Interviewer: The target is the DNA mimic protein DMP19 C-terminal domain-containing protein from Arcticibacter: MGSAPVFAQSIDAVISSEMSDFKNRTIHSNLTTKVIDATPDQELVQVVKDNLLSKMKKSMKNEDQVFSMLSEPRQAIYTIWQVEAEVNNGGFKQLFSSPALKFAVHAQKSFNSIRAPRFAKLLAEVVEKEENGQISDQFTSFDEAFFALYDQEDLQKLKIAYIRHNKNEFIDN

The starting nanobody, numbered sequentially along its chain, is: EVQLVESGGGVVQPGGSLRLSCVASRIPISKTAMAWYRQTPGNQRDWLATILTTGNTYYADSVKGRFTVSRDNAKNTVYLQMNSLRPEDTALYYCRDLNRSYWGQGTLVTVSS

This is the structural model for those sequences.
Amino acid sequence: MGSAPVFAQSIDAVISSEMSDFKNRTIHSNLTTKVIDATPDQELVQVVKDNLLSKMKKSMKNEDQVFSMLSEPRQAIYTIWQVEAEVNNGGFKQLFSSPALKFAVHAQKSFNSIRAPRFAKLLAEVVEKEENGQISDQFTSFDEAFFALYDQEDLQKLKIAYIRHNKNEFIDN
Amino acid sequence: EVQLVESGGGVVQPGGSLRLSCVASRIPISKTAMAWYRQTPGNQRDWLATILTTGNTYYADSVKGRFTVSRDNAKNTVYLQMNSLRPEDTALYYCRDLNRSYWGQGTLVTVSS
Repeated sequence: MGSAPVFAQSIDAVISSEMSDFKNRTIHSNLTTKVIDATPDQELVQVVKDNLLSKMKKSMKNEDQVFSMLSEPRQAIYTIWQVEAEVNNGGFKQLFSSPALKFAVHAQKSFNSIRAPRFAKLLAEVVEKEENGQISDQFTSFDEAFFALYDQEDLQKLKIAYIRHNKNEFIDN
Repeated sequence: EVQLVESGGGVVQPGGSLRLSCVASRIPISKTAMAWYRQTPGNQRDWLATILTTGNTYYADSVKGRFTVSRDNAKNTVYLQMNSLRPEDTALYYCRDLNRSYWGQGTLVTVSS
């Protein structure tokens, strides 16, 4: 096995290489139809998220101001991203205790826009309970419902289809 | 492309235990929520358990107290420890990356005497 390390790779080495590729991915701060058309489905949502994040980072304006200047389809993707990020990190309790709370009030519209009506209904219900002060003992059951919906409404596929259908709303001038 | 590979299924008697594994490629499981689902013949897939990036865990009522989800970030692997297995637990078991909606191919668990 004089050259085995060169010709054999562990699972750890393959995973580490793929993590390096992700870290070094191209960020398209000026997103074009050509880039969207050339992007494989598996990467498309990330490409759009990276573009949206670049707008938030480059602005002297606060998040609310940048968000209000986005197209409605961009707002929908951003809103769903913030909701998913918080719920998949620490549940609805975290969402409502974080700065991302403000996106919960937009969430019903955003989920409906991508044709995710079950997620839209769930978000409307949890927001109503939170606003009425009725949620504190029910966070776990709403979290469980959220996780159960992923099998019924494939948010990744729905976001990809939405971006491709509304491509001209996701590009920069 | 992210790949999820489930393993550890098999045939077990009622009351027995199994540990399922889900090895992920191309993304660290520490940065995504991971979940287990199962599907019985002729039925929809049922959610069973979720482990969040924080390590918090959630379980469907049908498996609370019997199943435990955990992960080993160094091995990029999520586990489902299944105890006190019942014939109704017979199913094809899937893991899923919730942030990217990727599915594994599934591993079969059969509980029969």

Designer: All structures, and all verdicts on whether binding rises, falls or holds, are computed rather than measured.

Interviewer: What does R100G+S101G do in the binder's CDR3?

Designer: It is predicted to boost binding. Binder R100 only grazes target F22, Q46 and Q156, while S101 rests against Q156. Afterwards, the G100 backbone hydrogen-bonds to Q156, and G101 just skims target D154 and Q156. Binder N99 also meets target N88, and binder D61 no longer lies near the like charge of target E144. Glycine may let the loop settle more comfortably, though neither swap can take sole credit. This becomes the baseline.

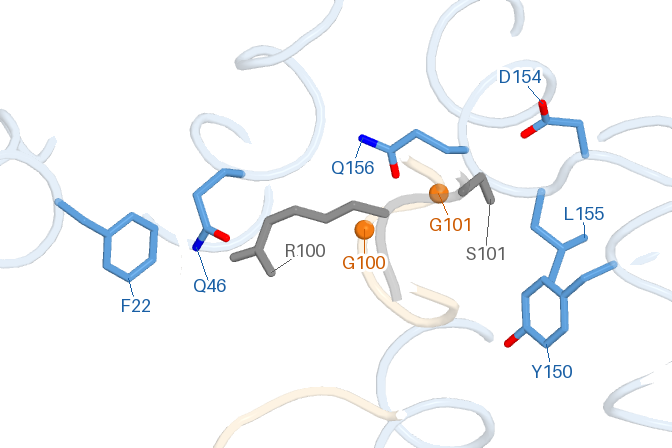
R100G+S101G near target F22, Q46, D154 and Q156, with old side chains gray, new ones orange and target residues blue. Here and below, any dashes link polar atoms that lie close in one sampled model; the discussion ignores those that don't recur across predictions.

Interviewer: How about L52A+G101S, in CDR2 and CDR3?

Designer: Predicted affinity is far lower. In the baseline, binder L52 lies against target N88, N89, G90 and F147, and G101 makes only glancing contact. The candidate has no reliable placement on the target, so I can't say whether the smaller side chain, the restored serine or their combination is responsible. The baseline stays.

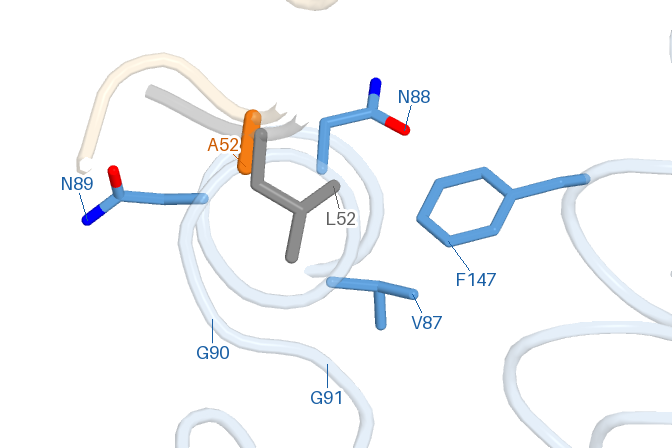
L52A beside target N88, N89, G90 and F147.

Interviewer: And T54N, in CDR2?

Designer: It outperforms the baseline in silico. Binder T54 already touches target N89 and hydrogen-bonds to its backbone. Asparagine keeps both interactions and adds a backbone-to-backbone bond with N89. A closer polar fit to this target loop may outweigh the loss of the bond from binder G100 to target Q156. N54 is carried forward.

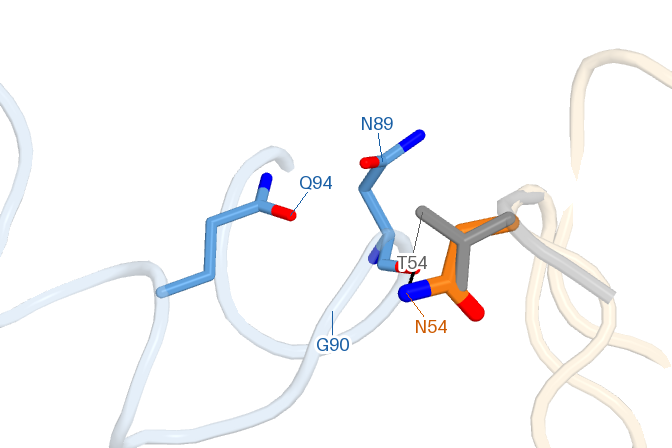
T54N with target N89, G90 and Q94.

Interviewer: What happens with K31Q, in CDR1?

Designer: It is predicted to diminish binding, so K31 stays. The swap removes a positive charge, but neither residue has a lasting contact with the target, and the contacts don't explain the result.

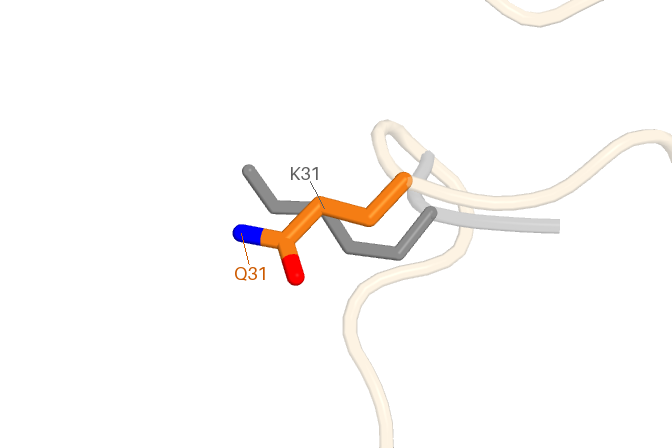
K31Q, with no target residue near enough to draw.

Interviewer: What about R96G, in CDR3?

Designer: Predicted affinity is higher. That comes despite losing the arginine's salt bridge to target D154, its packing against Y150 and its hydrogen bond to the Y150 backbone. Glycine makes no stable contact itself, and binder Y58 loses touch with target E144. However, binder W103 now rests on Y150, and binder R45 bonds to the backbone of target D151. Removing a long side chain may let the framework sit better against this helix. G96 joins the baseline.

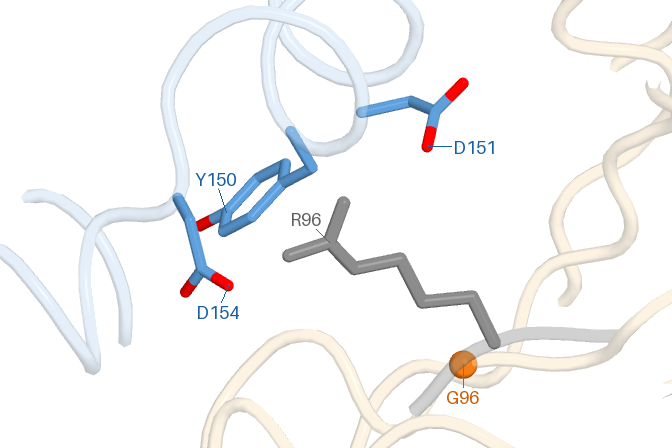
R96G next to target Y150, D151 and D154.

Interviewer: How does R26T+A33F fare, with both swaps in CDR1?

Designer: It underperforms badly in silico. Binder R26 lies against target E18, a contact threonine doesn't keep. Binder A33 sits against target N88, whereas F33 meets T140, D143 and E144, with the nanobody in a different pose. The ring may not fit beside N88, but the two swaps' effects can't be separated. Neither is kept.

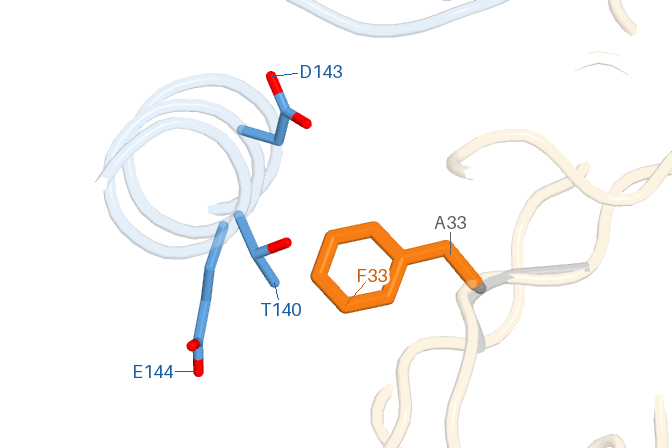
A33F near target T140, D143 and E144, with the old binder superimposed on the new pose.

Interviewer: What does T50V do in CDR2?

Designer: It is predicted to be very harmful. Valine is about the size of threonine and still contacts target F147, but binder R45 loses its bond to the target D151 backbone. Threonine's hydroxyl may matter to the binder's local structure, although the contacts hardly explain so large a drop. T50 stays.

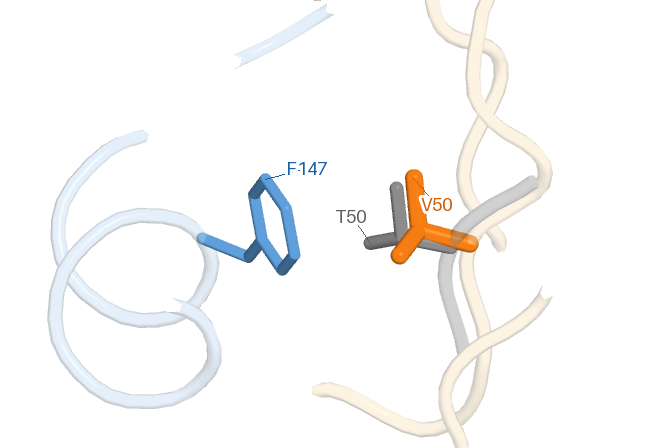
T50V against target F147.

Interviewer: And T50Q at the same position?

Designer: Predicted affinity is much lower, and the swap is dropped. Where threonine sits against target F147, glutamine yields no dependable pose. It is polar but longer, so together with valine it suggests that this spot needs both threonine's compact shape and its hydroxyl.

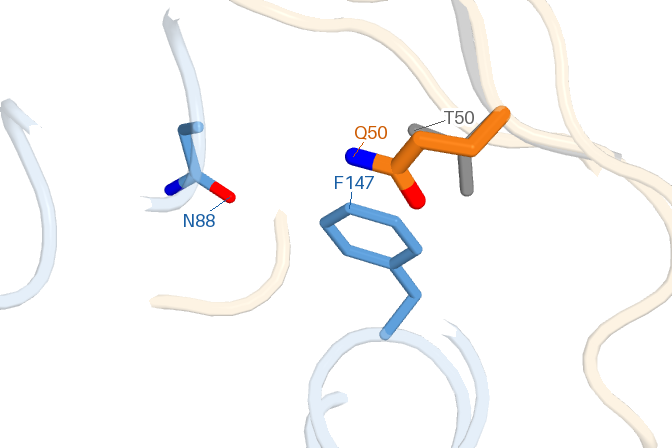
T50Q overlaid on the baseline pose, near target N88 and F147.

Interviewer: What about A33Y alone, in CDR1?

Designer: It is predicted to diminish binding sharply. Alanine tucks against target N88, while the tyrosine candidate can't be placed with confidence. With no accompanying swap, this supports the inference that an aromatic ring is too bulky here. The baseline keeps A33.

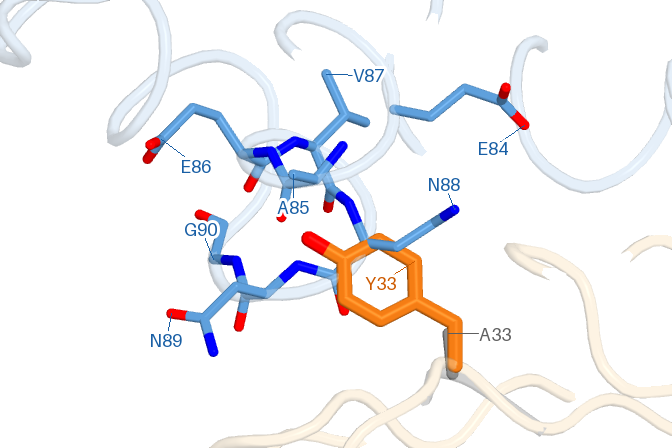
A33Y overlaid on the baseline pose, beside target residues E84 through G90.

Interviewer: How does P28L do, also in CDR1?

Designer: Predicted affinity is about the same. Leucine leans on target M19 just as proline does, and binder Y58 regains contact with target E144. Either nonpolar side chain seems to suit the methionine, with no clear reward for extra size. P28 remains.

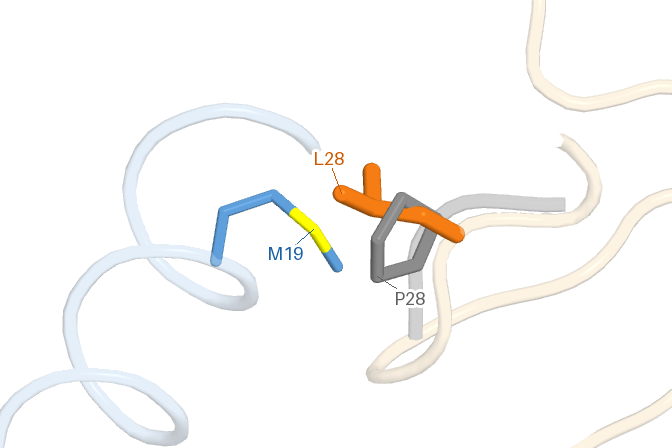
P28L beside target M19.

Interviewer: What comes of L52A+N56G, both in CDR2?

Designer: The pair is predicted to be helpful. Alanine gives up leucine's packing against target N88, N89, G90 and F147, and only brushes the two asparagines. Binder position 56 has no persistent contact before or after. Binder N54 gains a hydrogen bond from its backbone to target N89, while binder Y58 loses one to target D143. The smaller residues may let CDR2 fit the target loop more closely. L52A is thus tolerated in this setting, unlike its earlier pairing with G101S, but neither swap is isolated. Both enter the baseline.

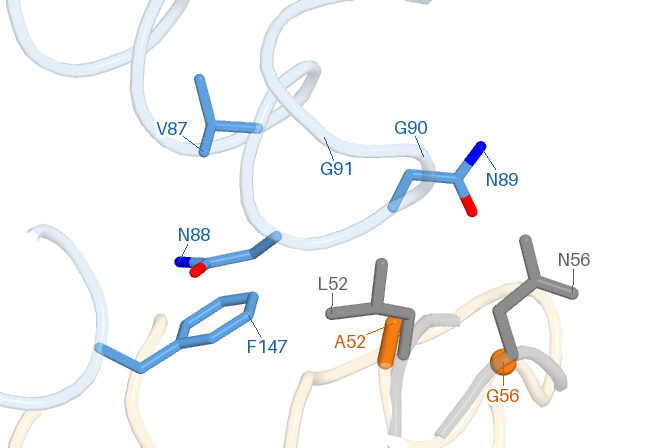
L52A+N56G with target N88, N89, G90 and F147.

Interviewer: And Y58K+G100R, across CDR2 and CDR3?

Designer: That candidate underperforms by a wide margin in silico. In the current baseline, binder Y58 lies against target D143 and F147, and the G100 backbone again bonds to target Q156. With the swaps, no trustworthy pose emerges. Losing the aromatic ring or the flexible glycine could each contribute, and both swaps are discarded.

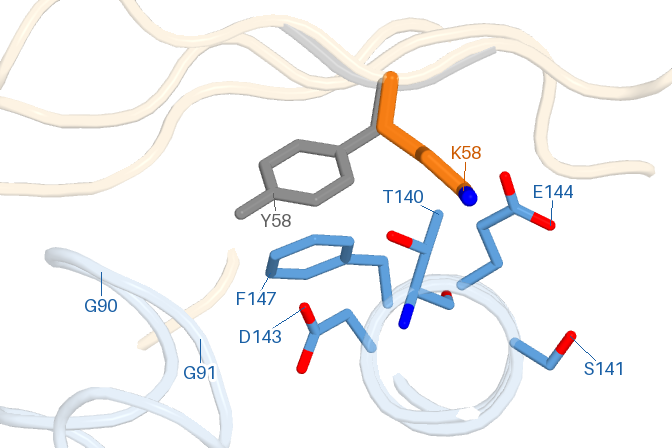
Y58K overlaid on the baseline pose, near target T140, D143, E144 and F147.

Interviewer: What does L98I do in CDR3?

Designer: It is predicted to be strongly harmful. Binder L98 nestles against target F147 and Y150, and the isoleucine candidate has no convincing placement. Isoleucine is similarly hydrophobic but branches nearer the backbone, so shape probably matters against these rings. L98 is retained.

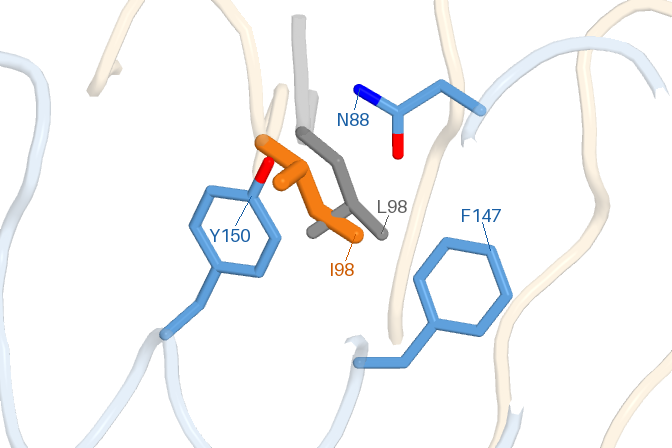
L98I with target N88, F147 and Y150.

Interviewer: How about Y58I by itself, in CDR2?

Designer: Predicted affinity is far lower, so Y58 stays. Tyrosine covers target D143 and F147, whereas isoleucine leaves the pose uncertain. Hydrophobicity alone apparently can't replace the broad, flat ring, which also fits the candidate carrying lysine here.

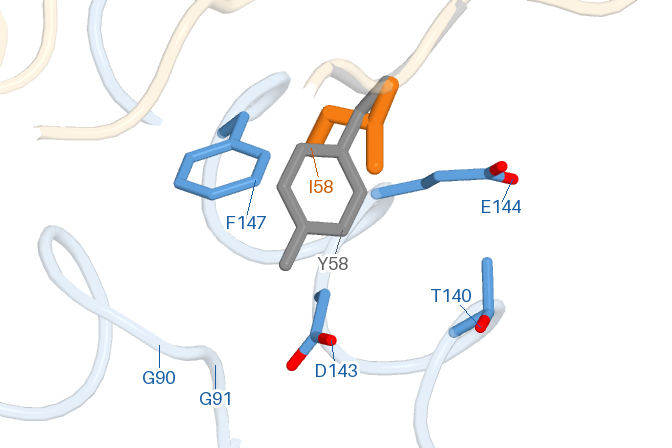
Y58I overlaid on the baseline pose, beside target D143, E144 and F147.

Interviewer: What happens with P28A, in CDR1?

Designer: It is predicted to be harmless, with no clear gain. Alanine scarcely reaches target M19, which proline rests against, and binder E1 loses its hydrogen bond to target Q42. Since leucine also changes little, close packing on M19 seems dispensable. The baseline is unchanged.

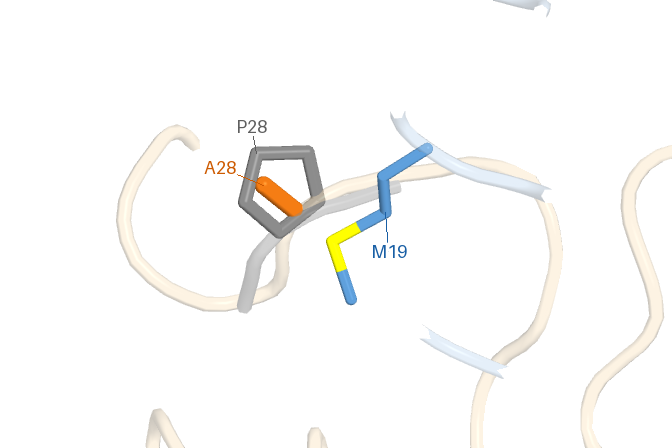
P28A near target M19.

Interviewer: And T50L+L98D, in CDR2 and CDR3?

Designer: Together they are predicted to diminish binding greatly. Binder T50 and L98 both contact target F147, with L98 also reaching Y150, and the candidate finds no reliable pose. Leucine adds bulk and removes the hydroxyl at 50, while aspartate would put a charge against aromatic rings. Either could be costly, and neither is kept.

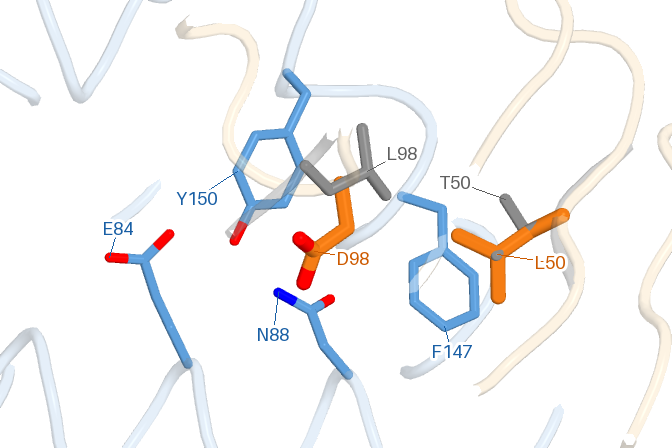
T50L+L98D overlaid on the baseline pose, near target E84, N88, F147 and Y150.

Interviewer: Which design comes out best overall?

Designer: The one carrying L52A+T54N+N56G+R96G+R100G+S101G, which far outperforms the start in silico and has a confidently modelled interface: EVQLVESGGGVVQPGGSLRLSCVASRIPISKTAMAWYRQTPGNQRDWLATIATNGGTYYADSVKGRFTVSRDNAKNTVYLQMNSLRPEDTALYYCGDLNGGYWGQGTLVTVSS

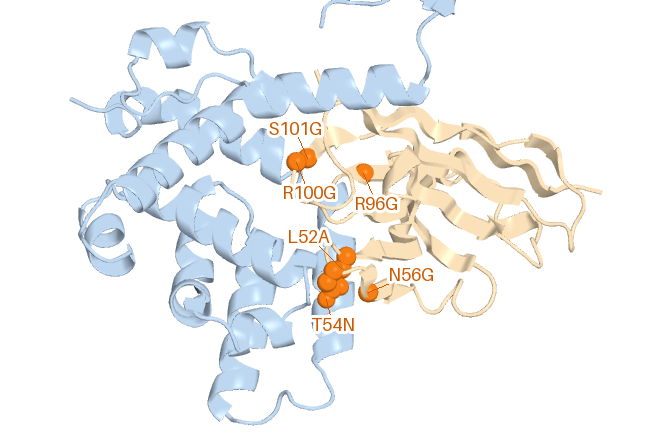
The whole final complex, with the target pale blue, the binder pale orange and side chains that differ from the start as orange spheres.

Interviewer: So what does this target want from a binder?

Designer: The predictions favor well-fitted packing around target F147 and Y150. On the binder, that means threonine at 50, tyrosine at 58 and leucine at 98, supported by framework W47 and W103. Polar contacts surround this patch: binder Y37 bonds to the target F147 backbone, binder R45 and Y94 bond to target D151, and binder K64 pairs with target E144.

At target N88 and N89, they favor a small binder residue at 33 and hydrogen bonds from binder T53, N54 and N99. They also favor glycine at binder 96, even at the cost of a salt bridge, and the small residues introduced in pairs, A52 with G56 and G100 with G101. Binder position 28 accepts proline, leucine or alanine.

They disfavor an aromatic ring at binder 33, losing the ring at 58 and, for unclear reasons, glutamine at 31. Around target F147, even swaps as conservative as T50V and L98I are predicted to diminish binding severely.